Scientist: What catches my eye on this target is a glutamate sitting close to a run of arginines. The target is the glycosyltransferase 2-like domain-containing protein from Candidatus Gottesmanbacteria, and the binder is an 86-residue minibinder, mostly helical with one short strand.
Target sequence: MTRNPGVSIVVMAYNEEQNLGPTIDGIMREVPKATRNYEIIIVEDGSTDGTLAVAKQYARRNRRIRIVRHRINFGFGTSFKDGVAAAEKKYVIGFPGDNDTSPVSLRQIIGRANDRTVVISYPIDWKQRSLARHIISRSVVILFNLLFGMRLRYYTGQFLCRTGELQRMNLKSKGFAVYAEAKVRFRYMGMKFEEIPFEHIGRKFGTTKAISFRSLLETLETIGILLTDIFFRK
Starting binder sequence: SDFEEFKRLYRRLRKTSEYDRQARKIMKKILKAKKSGDVEEALRAHKKDMKEFLDANGIELINNDDDDSRADRYLRLLLRMLRRLR

Predicted starting complex, target first:
Amino acid sequence: MTRNPGVSIVVMAYNEEQNLGPTIDGIMREVPKATRNYEIIIVEDGSTDGTLAVAKQYARRNRRIRIVRHRINFGFGTSFKDGVAAAEKKYVIGFPGDNDTSPVSLRQIIGRANDRTVVISYPIDWKQRSLARHIISRSVVILFNLLFGMRLRYYTGQFLCRTGELQRMNLKSKGFAVYAEAKVRFRYMGMKFEEIPFEHIGRKFGTTKAISFRSLLETLETIGILLTDIFFRK
Amino acid sequence: SDFEEFKRLYRRLRKTSEYDRQARKIMKKILKAKKSGDVEEALRAHKKDMKEFLDANGIELINNDDDDSRADRYLRLLLRMLRRLR
């Protein structure tokens, strides 16, 4: 009999009182089609709205759901790392609590879980991006590929890997750049990648954030950290 | 290993507050238990102490299954929090 892989799904949430519930519902609808051995770890990042109450309501209804609560906002990168630290299944994947990423895409990524590749995702629905944002995004991907000798389509999308490998990784980056850092570090550990397309479903509540100057600075900082760690120190 | 990192943090941790003292007490007990026995048993025995320390420092674990949580989950979160105390 084929066993379904164990997967920890880390859901980062900050001020998502209207989106967290639908996100969890989508996970509970789609993920069982790929595996029945899963847990959901909601990292509630010190929200000022009803996000924690929603998370608690879901955890009461389903024993697969656990909460790591931050008393204050520590940020996306810390939330991801804390959720990964709490993970107990063989494989781990981060999934945003904003109801913007398709749970069907999550199921497809989980369906590819294996010990030889890191399963990574790239977006295929560019219609909501300005030309400038698209050019900036592509430029960053090209820069990472050139600097680190890689050929990935996208660096900041969701990815699935062995939980223990990610837990032992000393991730230093802030924000979403932590995703790019992880992928570069996996490459230099000898891991191979399998790229899976993902789709947005469009968040129903609130607004999508634009690319910020701070986000670009965080990305440049990550590049500097990686160049030092990989090529000049250890 | 997690325990080599644990030893390094214990040796570098200086008493600067009541929470640092509590961290050192928990770490000392776990290190003694490793010397004499099963690490998993020691972690389970001090799970409540680790949970209380994490909560005092801004990280609360909320679970439906108190007995199903593995104690090394708490240790990993403790180590991450201690690294942030700079």

Colleague: That glutamate is the target's Glu88, with the target's Arg66, Arg69 and Arg71 on a nearby stretch of strand and loop. The binder's strand pairs with that stretch, while its helix 4 covers Glu88, Ala85 and Asp82. All of this, poses and binding outcomes alike, is computed rather than measured.

Scientist: The first variant changes four helix 4 residues of the binder: asparagine in place of Asp68, valine in place of Arg73, lysine in place of Leu77 and aspartate in place of Arg80. Is it affinity-enhancing, affinity-reducing or neutral?

Colleague: Affinity-reducing by a wide margin, in the prediction. In the parent, Arg73 forms salt bridges with the target's Glu39 and Glu88, Leu77 packs on Asp82 and Ala85, and Arg80 pairs with Asp82. The variant has no reliable pose, so its new contacts can't be read. One likely problem is Asp80, which puts an acid where the target already has Asp82. The parent stays.

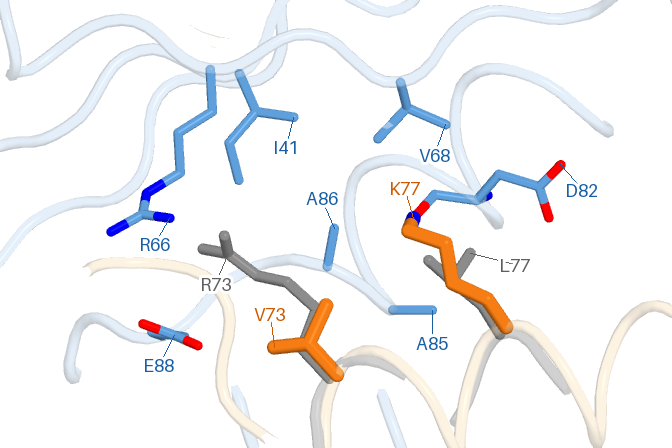
Close-up of valine in place of Arg73 and lysine in place of Leu77, laid onto the earlier pose, near the target's Arg66, Ala85 and Glu88; old side chains gray, new ones orange, target residues blue. Throughout, dashed lines are the polar contacts of just the one model drawn; the discussion ignores those that don't recur across predictions.

Scientist: Next, serine in place of the binder's loop residue Asp65, with tryptophan in place of Arg73, aspartate in place of Leu77 and asparagine in place of Arg80 on helix 4. Does that make the binder stick better?

Colleague: No, binding is predicted to get much worse. Asp65 had a salt bridge with the target's Arg63, and serine has no charge to replace it. Again the pose is unreliable. My inference is that Asp77 hurts, swapping a greasy contact for a negative charge near the target's Asp82, but four edits came together and none can be singled out.

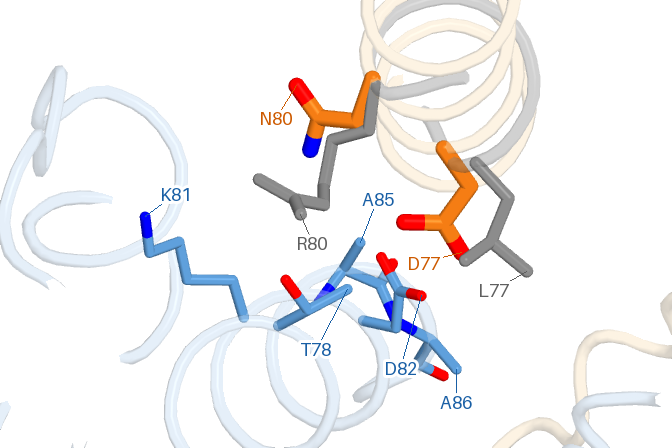
Close-up of asparagine in place of Arg80 and aspartate in place of Leu77, laid onto the earlier pose, with the target's Lys81, Asp82 and Ala85.

Scientist: Now the strand side, still from the starting design: serine in place of Ala56, at helix 3, and methionine in place of Glu60, on the strand. Would this variant outcompete the parent?

Colleague: Plausibly it would lose, according to the prediction. Glu60 pairs with the target's Arg69 twice over, backbone to backbone and through a salt bridge, while Ala56 only grazes Arg71. No dependable pose shows what replaces those contacts. Methionine can't offer arginine a charge, which probably matters, though Ser56 came along too.

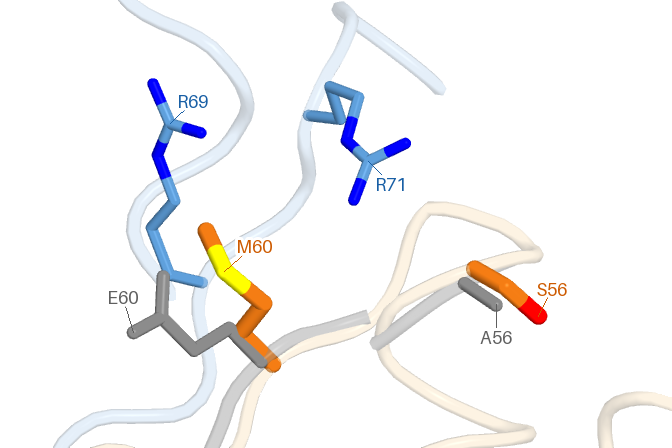
Close-up of methionine in place of Glu60 and serine in place of Ala56, with the target's Arg69 and Arg71.

Scientist: Glutamine in place of Gly58, in the loop before the strand, and lysine in place of Asp68 on helix 4. Could that cost the binder some of its grip?

Colleague: Yes, the grip is predicted to loosen. Gly58 hydrogen-bonds backbone to backbone with the target's Arg71, and Asp68 lies only at the edge of Arg66 and Glu88. The new pose is too uncertain to compare. Perhaps a bulky side chain crowds a spot where glycine has none, but Lys68 may share the blame.

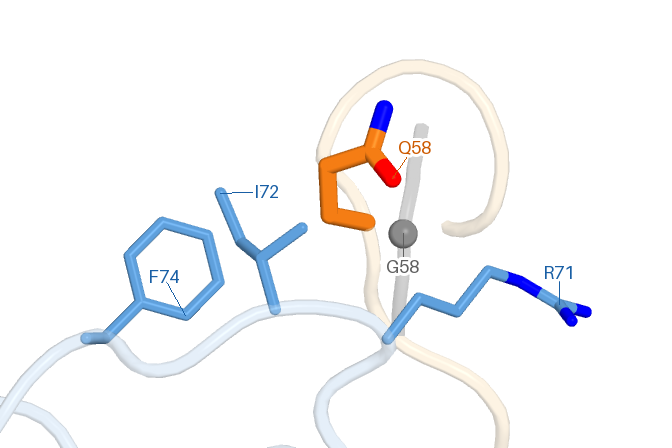
Close-up of glutamine in place of Gly58, with the target's Arg71, Ile72 and Phe74.

Scientist: Three edits on helix 4: threonine in place of Ser69, asparagine in place of Arg70 and glutamine in place of Arg80. Stronger or weaker than the parent?

Colleague: Stronger, as modelled, so this becomes the parent. Ser69 loses its hydrogen bond to the target's Arg66, and position 70 lets go of Glu88. Gln80 gives up the salt bridge with Asp82 but packs on Lys81 and Ala85. Elsewhere, the binder's Arg76 gains a salt bridge with Glu88. A neutral glutamine may ease the crowding of Arg80 against Lys81, both positive, though the three edits aren't separated.

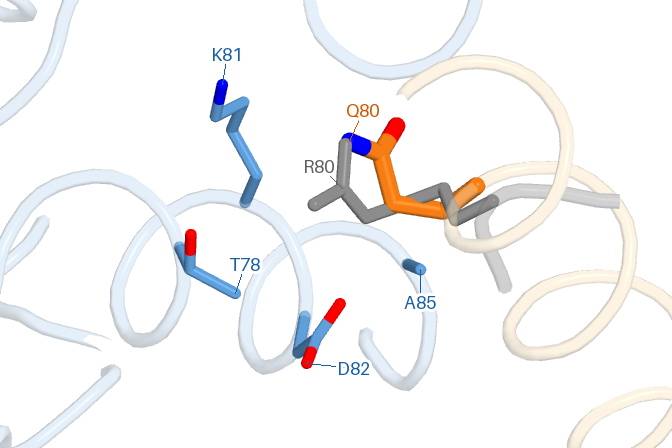
Close-up of glutamine in place of Arg80, with the target's Lys81, Asp82 and Ala85.

Scientist: From that parent, isoleucine in place of Arg73 and phenylalanine in place of Leu75, both on helix 4. How would you classify it?

Colleague: Affinity-enhancing, by prediction, and carried forward. Arg73 had a salt bridge with the target's Glu88 but sat close to Arg66, a like charge. Ile73 packs on Ala86 and Glu88 instead. Position 75 touches no target residue before or after. I'd guess that an uncharged, greasy side chain suits this mixed spot better, but Phe75's share is unknown.

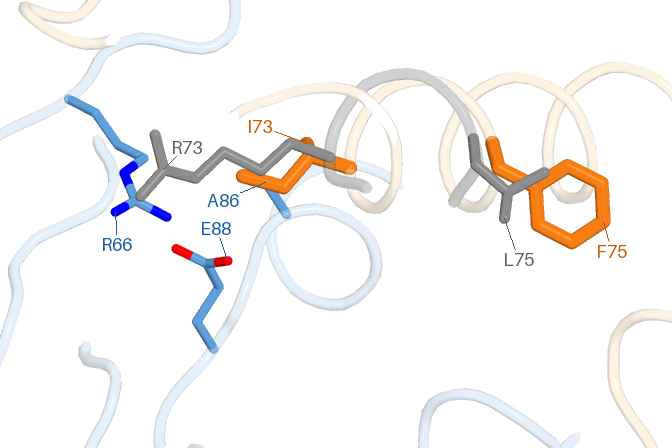
Close-up of isoleucine in place of Arg73 and phenylalanine in place of Leu75, with the target's Arg66, Ala86 and Glu88.

Scientist: Leucine in place of Phe3 on helix 1, phenylalanine in place of Leu61 on the strand, and lysine in place of Asn64 in the loop. Does this improve binding?

Colleague: No, it is predicted to stay roughly where it was, so the parent stands. Phe61 packs on the target's Arg66, Ile67, Val68 and Ala86, where Leu61 made only light contact. Lys64 reaches the backbone of the target's Arg60, and residue 3 stays clear of the target. More contact brings no visible gain here, and the contacts don't say why.

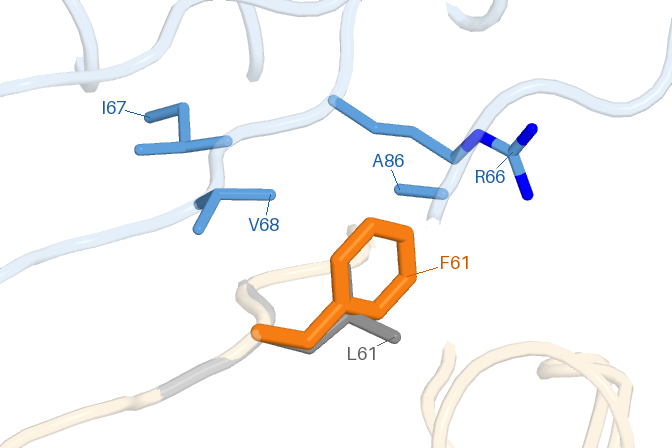
Close-up of phenylalanine in place of Leu61, with the target's Arg66, Ile67, Val68 and Ala86.

Scientist: Valine in place of Asn63 in the loop, plus glutamine in place of Arg76 and threonine in place of Gln80 on helix 4. Would this one outcompete the parent?

Colleague: Plausibly not; the two are predicted to be evenly matched, and the parent is kept. Val63 still packs on the target's Arg66. Arg76 had side-chain hydrogen bonds to the backbone of Ala85 and Ala87 and packed on Gln167; Gln76 keeps only the packing on Ala85. Thr80 packs on Lys81 and Ala85. Those small gains may offset the loss at 76.

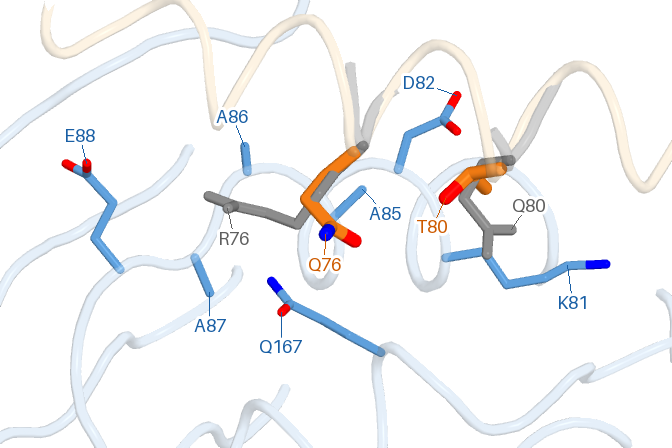
Close-up of glutamine in place of Arg76 and threonine in place of Gln80, with the target's Ala85, Ala87, Glu88 and Gln167.

Scientist: Leucines in place of Met27 and Ile30 on helix 2, lysine in place of Asp55 on helix 3, and serine in place of Asn63. Could that cost some grip?

Colleague: No, the modelled grip stays as before, and so does the parent. Lys55 sits by the target's Arg71, yet it makes a backbone hydrogen bond there, which doesn't depend on side-chain charge. That may be why a like charge is tolerated. Ser63 touches Arg66 less than Asn63 did, and the helix 2 edits don't reach the target.

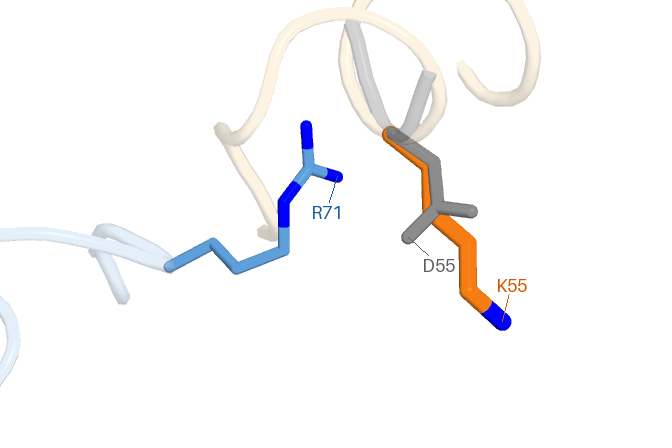
Close-up of lysine in place of Asp55, with the target's Arg71.

Scientist: Isoleucine in place of Arg24 and alanine in place of Met27 on helix 2, valine in place of Ile59 on the strand, and arginine in place of Asp72 on helix 4. Stronger or weaker?

Colleague: Stronger, the prediction says, and it takes over as the parent. Asp72 had no steady contact in the previous parent; Arg72 forms a salt bridge with the target's Glu88. Val59 keeps the same light contacts as Ile59, and the helix 2 residues stay away from the target. The new opposite-charge pair is the likeliest contributor, though four edits arrived together.

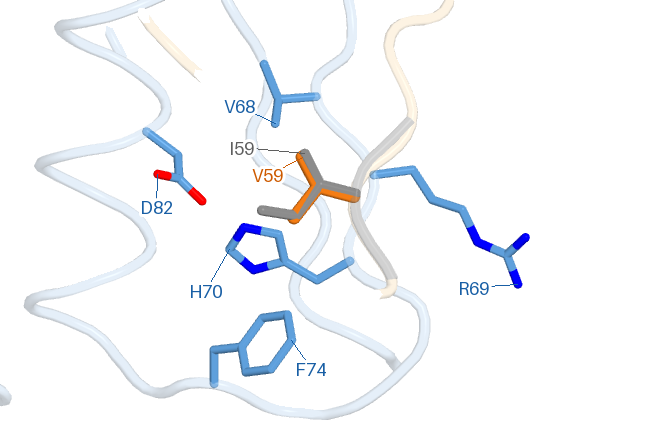
Close-up of valine in place of Ile59, with the target's Val68, Arg69, His70, Phe74 and Asp82.

Scientist: Arginine in place of Asn64 in the loop, methionine in place of Ile73 and phenylalanine in place of Arg84, the last two on helix 4. Enhancing, reducing or neutral?

Colleague: Affinity-reducing, as computed, so the parent holds. Met73 packs on the same target residues as Ile73: Arg66, Ala86 and Glu88. Arg64 trades a backbone hydrogen bond with Arg63 for packing on Arg60. Arg84 had packed on Thr78 and paired with Asp82, while Phe84 has no steady contact. An aromatic ring can't replace that charge, which probably contributes.

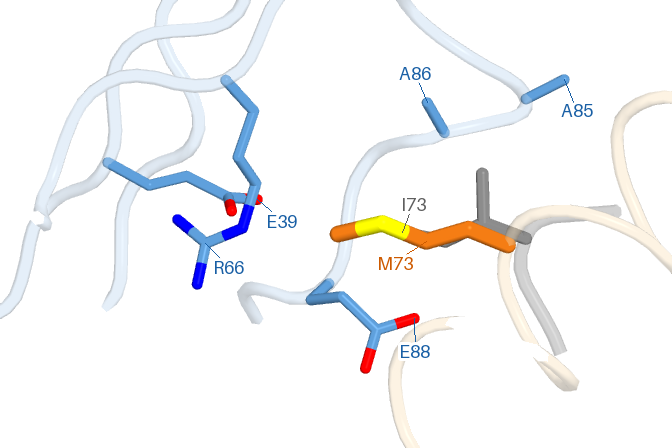
Close-up of methionine in place of Ile73, with the target's Arg66, Ala86 and Glu88.

Scientist: Aspartate in place of Gln22 on helix 2, with alanine in place of Leu78 and isoleucine in place of Leu79 on helix 4. Does it stick better?

Colleague: No, binding is predicted to get worse, and the parent remains. None of these residues touches the target before or after, so the contacts don't explain the drop. The edits might disturb the binder's own packing, since alanine is much smaller than leucine, but that is a guess.

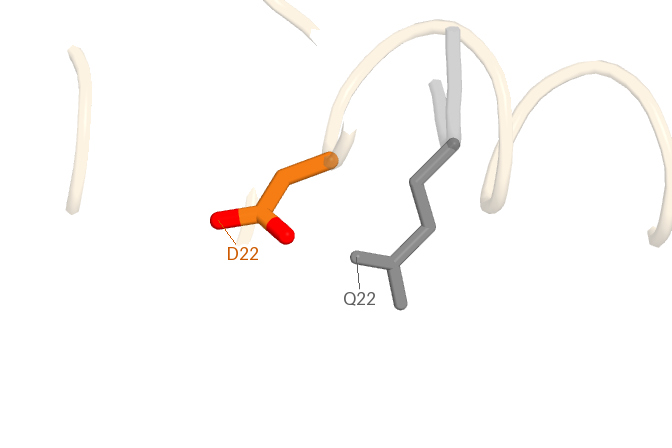
Close-up of aspartate in place of Gln22, the old binder laid onto the new pose, with no target residue close enough to be drawn.

Scientist: Aspartate in place of Glu4 and leucine in place of Arg11 on helix 1, then glutamate in place of Arg72 and lysine in place of Arg84 on helix 4. Would it beat the parent?

Colleague: Plausibly it would lose, on the prediction; no change of parent. Glu72 faces the target's Glu88, like against like, where Arg72 had a salt bridge. Lys84 keeps its positive charge but loses the pairing with Asp82 and only skims Thr78. The helix 1 residues make no target contact. The charge clash at 72 is a likely cause, though not an isolated one.

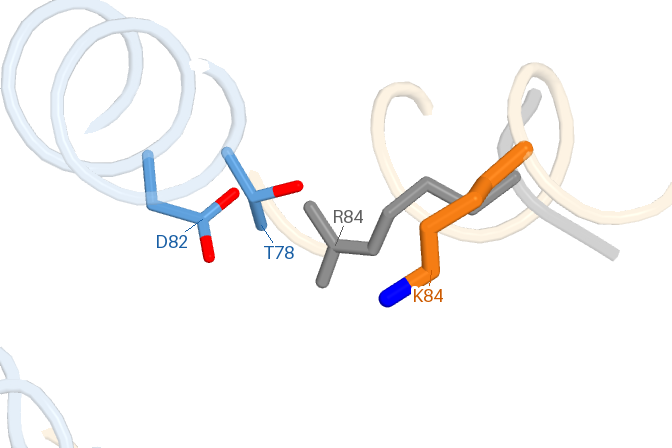
Close-up of lysine in place of Arg84, with the target's Thr78 and Asp82.

Scientist: Methionine in place of Arg11, glutamate in place of Asp55, serine in place of Gly58 and leucine in place of Arg84. Could this cost grip?

Colleague: Yes, the grip is expected to loosen, and the parent stays. Ser58 keeps the backbone pairing with the target's Arg71 and adds packing on Arg71 and Phe74. Glu55 still only brushes Arg71, and Met11 is far from the target. Leu84, having no charge, loses the salt bridge with Asp82, which may outweigh the additions.

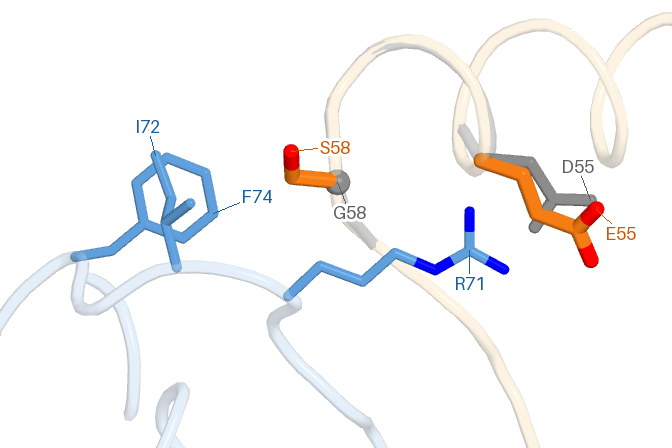
Close-up of serine in place of Gly58 and glutamate in place of Asp55, with the target's Arg71, Ile72 and Phe74.

Scientist: Arginine in place of Gly58, methionine in place of Leu61 and methionine in place of Ile73. Stronger or weaker than the parent?

Colleague: Weaker, in the model's view, so the parent is unchanged. Arg58 keeps the backbone pairing and packs on the target's Arg71, Ile72 and Phe74. Met61 moves from Arg66 to Val68 and Ala86, and Met73 loses Ala86. Placing Arg58 against Arg71 brings two positive charges together, a plausible cost despite the extra contact.

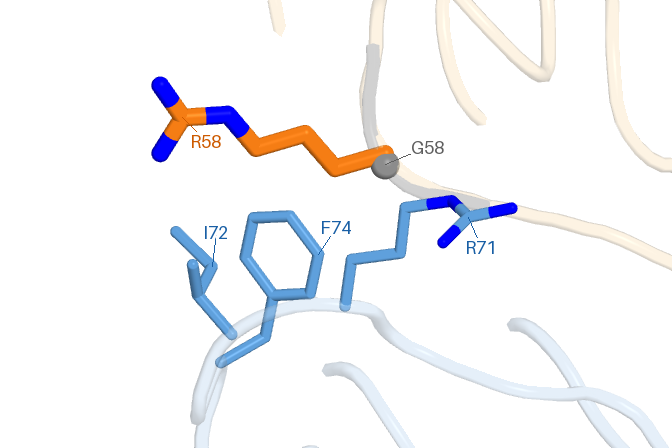
Close-up of arginine in place of Gly58, with the target's Arg71, Ile72 and Phe74.

Scientist: So which design comes out best overall?

Colleague: The one that gained Arg72, together with Ile24, Ala27 and Val59, on top of the earlier edits at 69, 70, 73, 75 and 80. It is predicted to be far better than the start.
Best binder sequence: SDFEEFKRLYRRLRKTSEYDRQAIKIAKKILKAKKSGDVEEALRAHKKDMKEFLDANGVELINNDDDDTNARIYFRLLLQMLRRLR

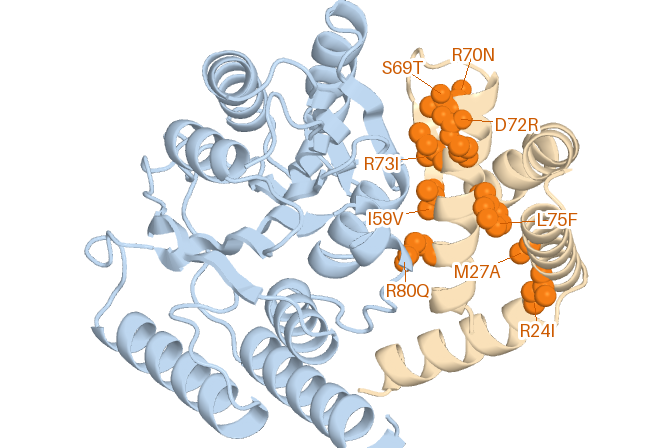
The whole final complex, target pale blue and binder pale orange, with the side chains that differ from the start as orange spheres.

Scientist: What does this target want from a binder, then?

Colleague: The predictions favor a strand that pairs with the target's Ile67, Arg69 and Arg71, with an acid at 60 for Arg69. They favor glycine at 58: glutamine, serine and arginine all appear in weaker variants, though never alone.

On helix 4, they favor a positive residue at 72 facing Glu88, and isoleucine at 73. Valine, tryptophan and methionine at 73 all came in losing variants, but always with other edits. Position 77 should stay greasy beside Ala85, since both charged replacements accompanied large losses. Arginine suits 84, near Asp82; phenylalanine, lysine and leucine there all sat in weaker variants.

Some positions look forgiving. Asparagine, valine and serine at 63 score alike, as do leucine and phenylalanine at 61, and glutamine and threonine at 80, each within mixed variants.

What to avoid is an acid facing Glu88 or Asp82, and bulk at 58. Extra contact alone is no guarantee of a better prediction, and residues that never touch the target can still matter.